Interface edits to a minibinder against ParB

The target is chromosome partitioning protein ParB.

Target sequence: MRKQYHFRTVGPDVLVWDAHRLIRLSKSIPPAPVDLRAIAELDENWWFRDGALPTPRALAAHMALVAQADLAFPILLCAEGRVMDGMHRLVKALLDGKTQISAIRFAVTPTPDFINVAAEDLPYPDEDI

Starting binder sequence: RPKRPLTPEEEEQLREIEREQGPAKAAAVREVIENGGLLTAAVLRDAGLDEEFIEEFIYLMQR

Computed backbone of the complex, before any changes:
């Protein structure tokens, strides 16, 4: 399966994590419920960054992903409680009328795999083991 | 009627489907997208893709 990435802007830098690595590292951590009121990123721009526009087609694509989300999979939070994976699951939980979601929180935020590397320049590891 | 041009991301997704599930299934999915449909689990299932592949593919799209 092709490699996917999580991006976070911190000041002038864009930090990049390999999503497969985050999921693998998370498997040893027990999930716990987290209050949706604690998830600041629900009230921030998430999918429409770097000039991306919320066209009706782009919104419909995200709505389909929300509908297909499986809440049996915990979301991933960094050590500071910020979202690293699971925004569509978070939106589904909101639509379902939930006040909590199952989450895995890293005790120590994993180091970024890349810093300031554009998506088109990132490696696709199905070429690497 | 004219087909919708695919985005670079959609082209990459179809290349992965072709690589993992074969050219006939990828062509069926491409036809739906080019005619204005969405790349959904239902579309992948109707094209005959393996359920295990569909689940992982959709999960990895959820960024």

All structures here are computed, and each binding outcome is a prediction from the modelled interface, not a measurement.

Round 1 tests E16Q+L60D. Binder Glu16, in helix 1, lies against target Met1 and Arg2 and hydrogen-bonds to the Arg2 backbone, while Leu60, in helix 4, touches target Met1, Gln4 and His20. The variant is predicted to bind more tightly and becomes the incumbent. Gln16 keeps only the Met1 contact, Asp60 retains Met1 and Gln4 and hydrogen-bonds to His20, and binder Arg63 now rests against target Asp85. A carboxylate plausibly suits these partly polar surroundings better than leucine, though this round cannot separate the edits.

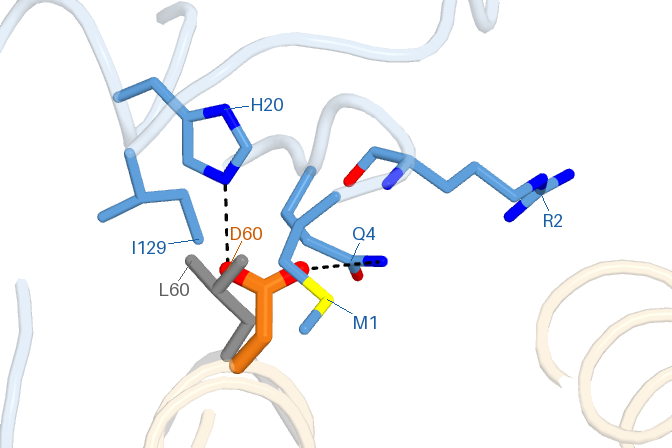
L60D is shown with the old side chain in gray, the new one in orange, and target Met1, Arg2, Gln4, His20 and Ile129 in blue. Only one of the repeated predictions is pictured each time, with dashes for its possible hydrogen bonds; the text counts only contacts that most of the models share.

Round 2 introduces A41K in helix 3, where the backbone of binder Ala41 hydrogen-bonds to target Gln68. Predicted binding is improved, and the edit is carried forward. Lys41 keeps that bond and also lies against Gln68, probably because its long, flexible side chain offers more surface than a methyl group.

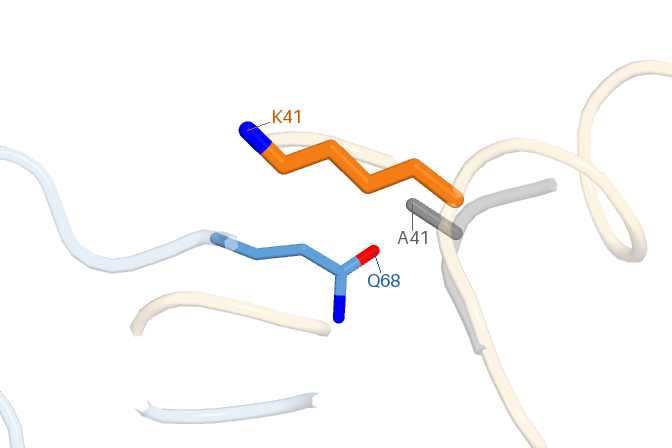
A41K is shown beside target Gln68.

Round 3 makes A42E at the next binder position, which has no lasting contact with the target. This design is predicted to bind more tightly and replaces the incumbent. Glu42 does not engage the target either, so the contacts leave the gain unexplained.

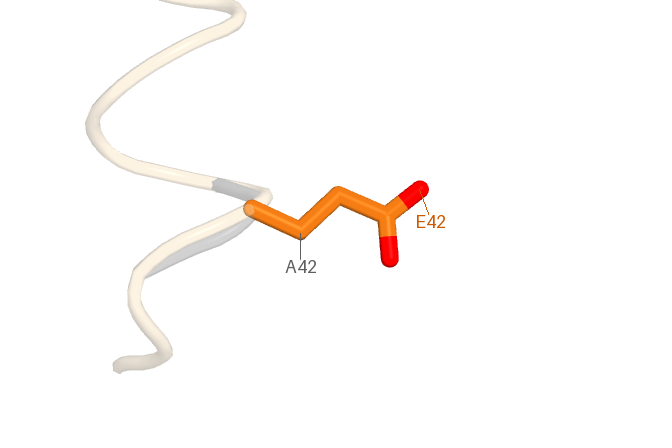
A42E is shown with no target residue near enough to draw.

Round 4 combines K41P+E56R. Binder Lys41 holds target Gln68, and Glu56, in helix 4, grazes target Met1 and Ile129. Predicted binding is greatly reduced, and neither edit is kept. The variant cannot be placed reliably on the target. Proline lacks a backbone amide hydrogen and could disturb the Gln68 bond or helix 3, but Arg56 may also contribute.

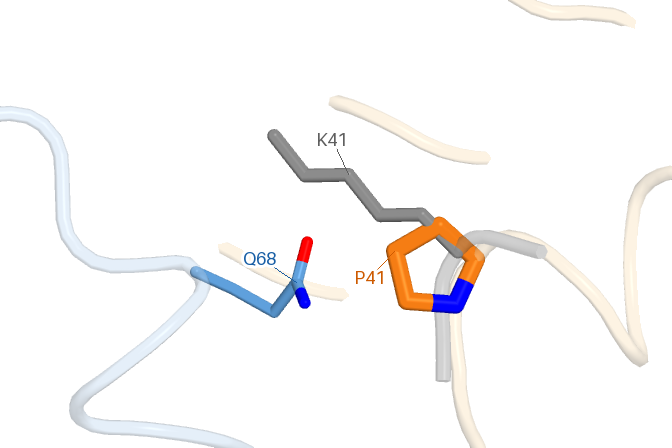
K41P is shown beside target Gln68.

Round 5 tries E56M alone, replacing the binder glutamate that brushes target Met1 and Ile129. Predicted binding is essentially unchanged, so Glu56 stays. Met56 makes fuller contact with both residues, which suggests that extra nonpolar surface here is worth little.

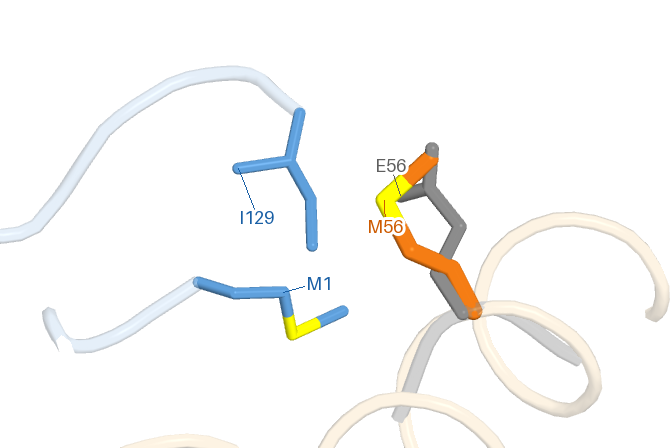
E56M is shown with target Met1 and Ile129.

Round 6 applies D60Y to the binder aspartate that touches target Met1 and hydrogen-bonds to Gln4 and His20. The variant is predicted to bind much more weakly and is dropped. Tyr60 lies against target Met1, His20 and Ile23 but makes none of those hydrogen bonds. Binder Arg63 shifts its packing from target Asp85 to Gln4, and binder Gln16 picks up target Arg2. The ring's contacts apparently cannot replace a compact polar network.

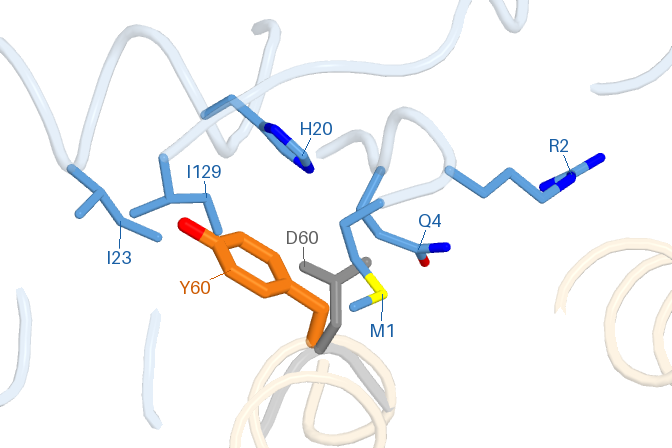
D60Y is shown among target Met1, Arg2, Gln4, His20, Ile23 and Ile129.

Round 7 tests E12I+R19N in helix 1, where binder Glu12 forms a salt bridge with target Arg2 and binder Arg19 forms one with target Asp126. Predicted binding is reduced, and the incumbent stands. Ile12 still touches Arg2, but Asn19 leaves the interface and both bridges disappear. Their loss probably outweighs relief of the like-charge approach between binder Glu20 and target Asp126, although each edit's share is unknown.

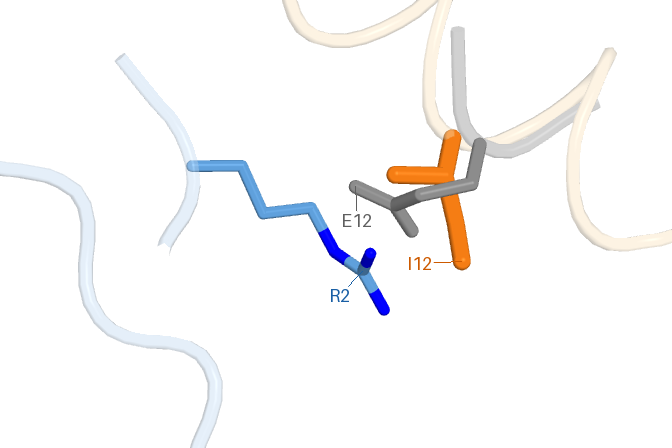
E12I is shown beside target Arg2.

In round 8, F53L+F57E replaces two binder rings in helix 4 that both rest on target Met1. The pair greatly reduces predicted binding and is discarded. Neither new residue keeps a lasting target contact, binder Asp60 also loses Met1, and the bridge from binder Arg19 to target Asp126 breaks. Binder Tyr59 gains contacts with target Asp85 and Arg89, evidently too little to compensate. The likely cause is the joint removal of nonpolar cover from the methionine.

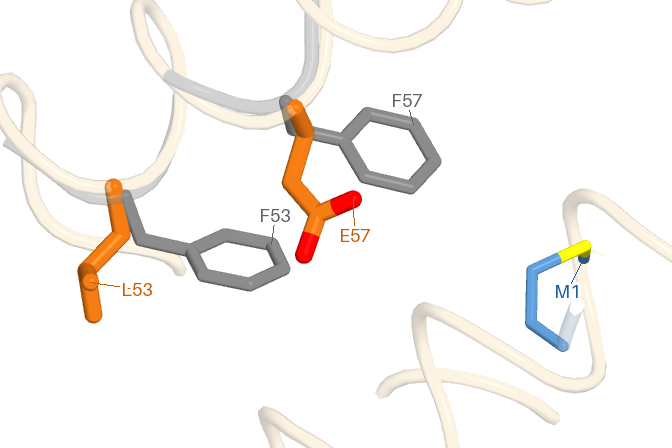
F53L+F57E is shown with target Met1.

Round 9 makes F57W, enlarging one of the binder rings on target Met1. The design is predicted to bind far more weakly, so Phe57 is retained. No dependable bound arrangement emerges, leaving the new contacts unknown. The indole may be too large for the space, and aromatic character alone seems insufficient.

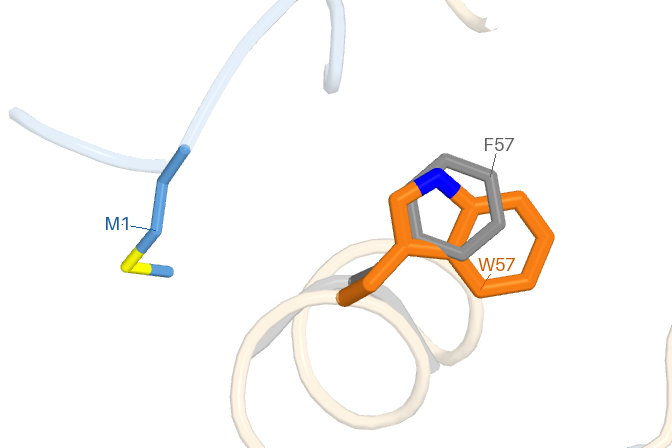
F57W is shown beside target Met1.

Round 10 uses Q16E to return binder Gln16, which touches target Met1, to its starting identity. Predicted binding is reduced, and glutamine stays. Glu16 contacts target Arg2 instead, while binder Glu12 loses its salt bridge to that arginine, perhaps because the two carboxylates compete. This reversal isolates position 16 and indicates that Gln16 helps in its own right.

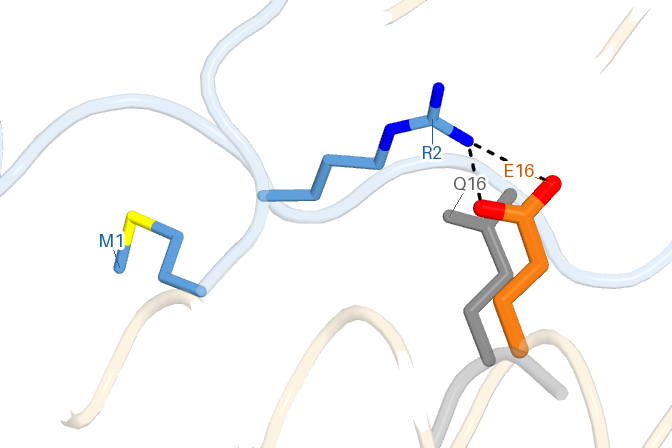
Q16E is shown with target Met1 and Arg2.

Round 11 puts the opposite charge at the same binder site beside target Met1, with Q16R. The variant is predicted to bind much more weakly and is set aside. Arg16 finds no stable partner, binder Glu12 loses target Arg2 entirely, and binder Phe53 comes away from Met1. Repulsion from Arg2 is a plausible cause, and with both charges disfavored, the site appears to prefer a neutral side chain.

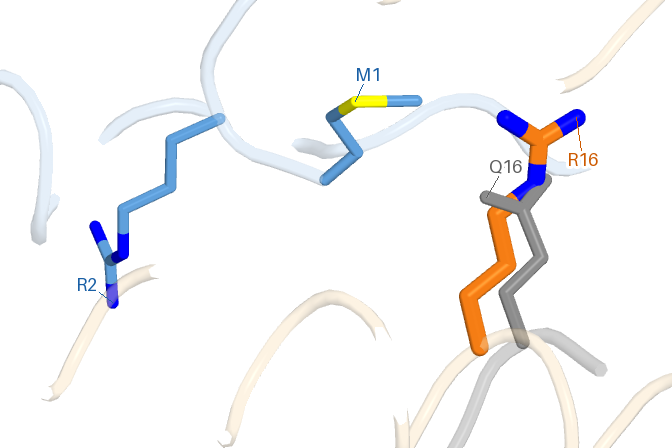
Q16R is shown with target Met1 and Arg2.

Round 12 pairs two loop edits, G36H+Q62R. The backbone of binder Gly36 hydrogen-bonds to target Arg57, while binder Gln62 bonds to the backbone of target Leu65 and sits among Leu65, Ala69 and His88. Predicted binding is sharply reduced, and both edits are dropped. The modelled complex is too uncertain to assign contacts. Histidine might strain a loop that relies on glycine, or arginine might fit poorly in the glutamine's site.

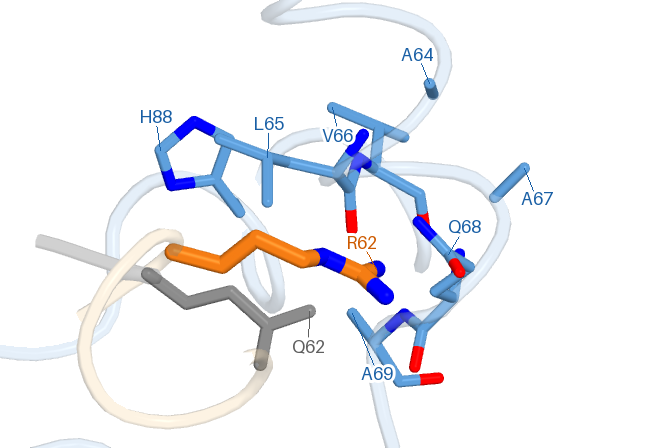
Q62R is shown overlaid on the incumbent's pose, with target residues including Leu65, Gln68, Ala69 and His88.

Round 13 introduces T40H at a binder loop residue that only skims target Ala64 and Gln68. It is predicted to bind more weakly than the incumbent, which keeps Thr40. His40 settles against Ala64, and binder Gln16 gains a hydrogen bond to the backbone of target Arg2. These added contacts do not account for the loss.

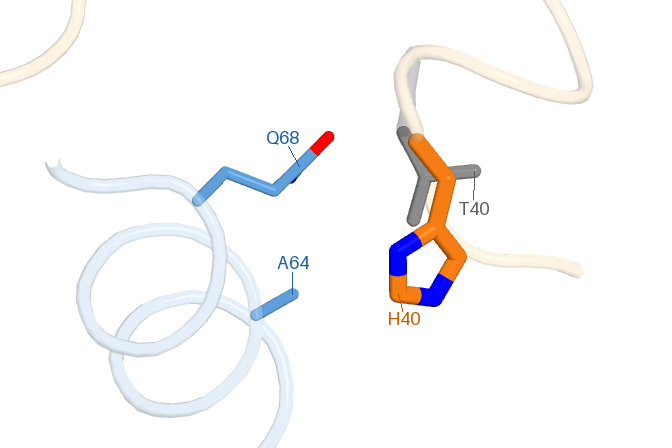
T40H is shown with target Ala64 and Gln68.

Round 14 tests M61R in helix 4, where binder Met61 lies against target Leu65. Predicted binding is reduced, so methionine remains. Arg61 makes only glancing contact with target Gln4, Leu65 and His88, and its charged group is presumably a poorer partner for leucine.

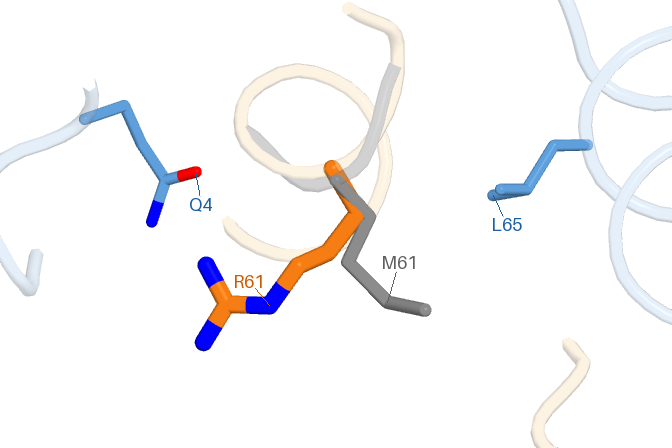
M61R is shown with target Gln4 and Leu65.

Round 15 applies K41F to the binder lysine that both lies against target Gln68 and bonds to it through the backbone. The variant is predicted to bind far more weakly and is not kept. Phe41 preserves the hydrogen bond but loses the packing. A rigid ring may be unable to follow Gln68 as lysine does, though that contact alone hardly explains so large a drop.

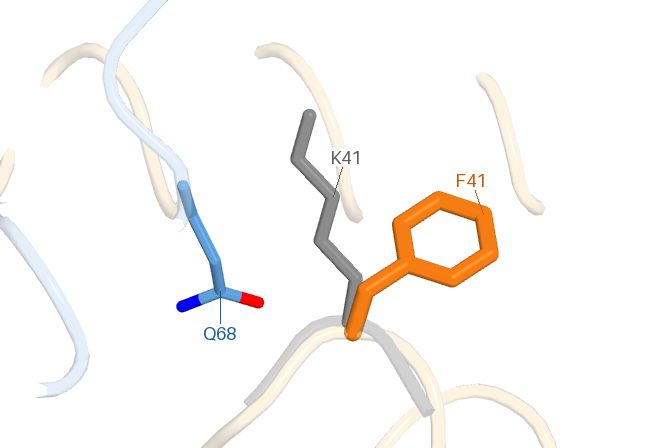
K41F is shown beside target Gln68.

Round 16 makes Q62K, replacing the binder amide that bonds to the backbone of target Leu65 and touches Ala69 and His88. Predicted binding is greatly reduced, and Gln62 stays. As with the variant carrying Arg62, the binder has no reliable placement. Because this edit acts alone, it ties the loss to position 62, where a longer, positive side chain probably cannot reproduce the amide's fit.

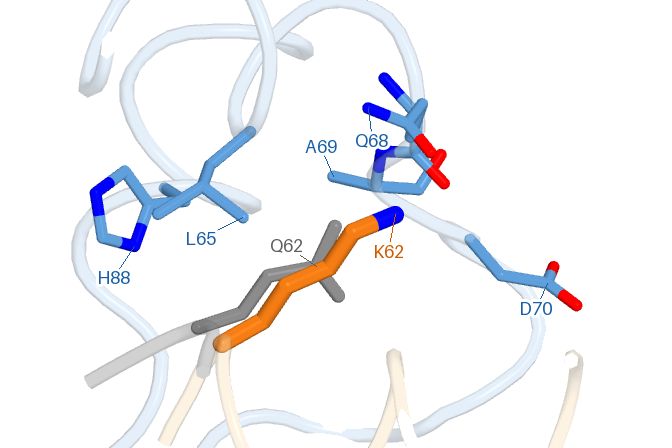
Q62K is shown among target Leu65, Gln68, Ala69, Asp70 and His88.

Round 17 tests I58Y+Y59F in helix 4. Binder Ile58 lightly touches target Leu65 and Gln68, and binder Tyr59 rests on target Ile23 and Phe73. The design is predicted to bind much more weakly, leaving the incumbent in place. Its position on the target is uncertain, so crowding by Tyr58 and loss of the Tyr59 hydroxyl both remain possible causes.

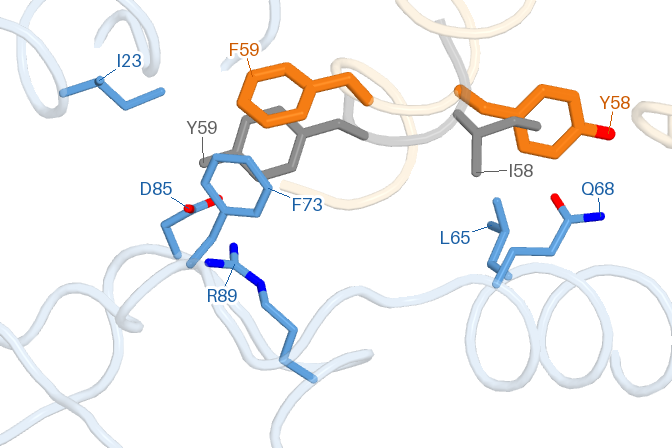
I58Y+Y59F is shown with target Ile23, Leu65, Gln68, Phe73, Asp85 and Arg89.

The best design overall carries E16Q+A41K+A42E+L60D and is predicted to bind far more tightly than the starting binder, with a confidently modelled interface.

Final binder sequence: RPKRPLTPEEEEQLRQIEREQGPAKAAAVREVIENGGLLTKEVLRDAGLDEEFIEEFIYDMQR

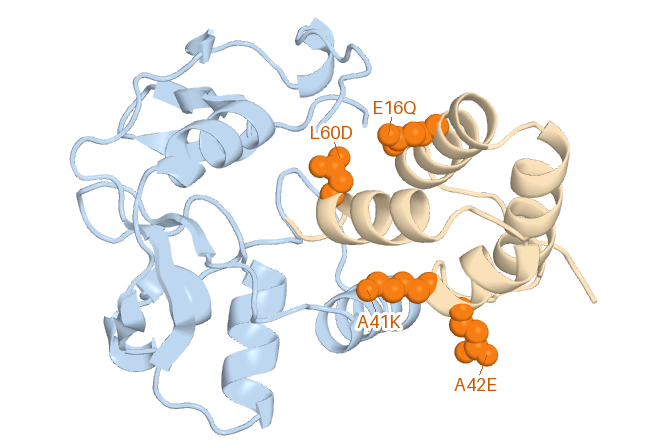
The final complex is shown with the target in pale blue, the binder in pale orange and the side chains that differ from the start as orange spheres.

The predictions favor a binder that surrounds the target's N-terminus with both nonpolar and polar partners. Binder Phe53, Phe57 and a neutral Gln16 cover target Met1, while a short acidic side chain at binder position 60 hydrogen-bonds to target Gln4 and His20. Binder Glu12 and Arg19, tested only together, supply opposite charges for target Arg2 and Asp126.

Along the target helix bearing Leu65 and Gln68, the favored binder residues are a flexible lysine at 41, a nonpolar methionine at 61 and a hydrogen-bonding glutamine at 62. Thr40 and Glu42 are also preferred, for reasons the contacts do not reveal. Binder Gly36 and Tyr59 engage the target, but their individual value is unresolved. The predictions argue against larger rings at binder positions 57 and 60, phenylalanine at 41, either charge at 16, and positive charge at 61 or 62. Added contact alone, as at positions 40 and 56, does not ensure tighter predicted binding.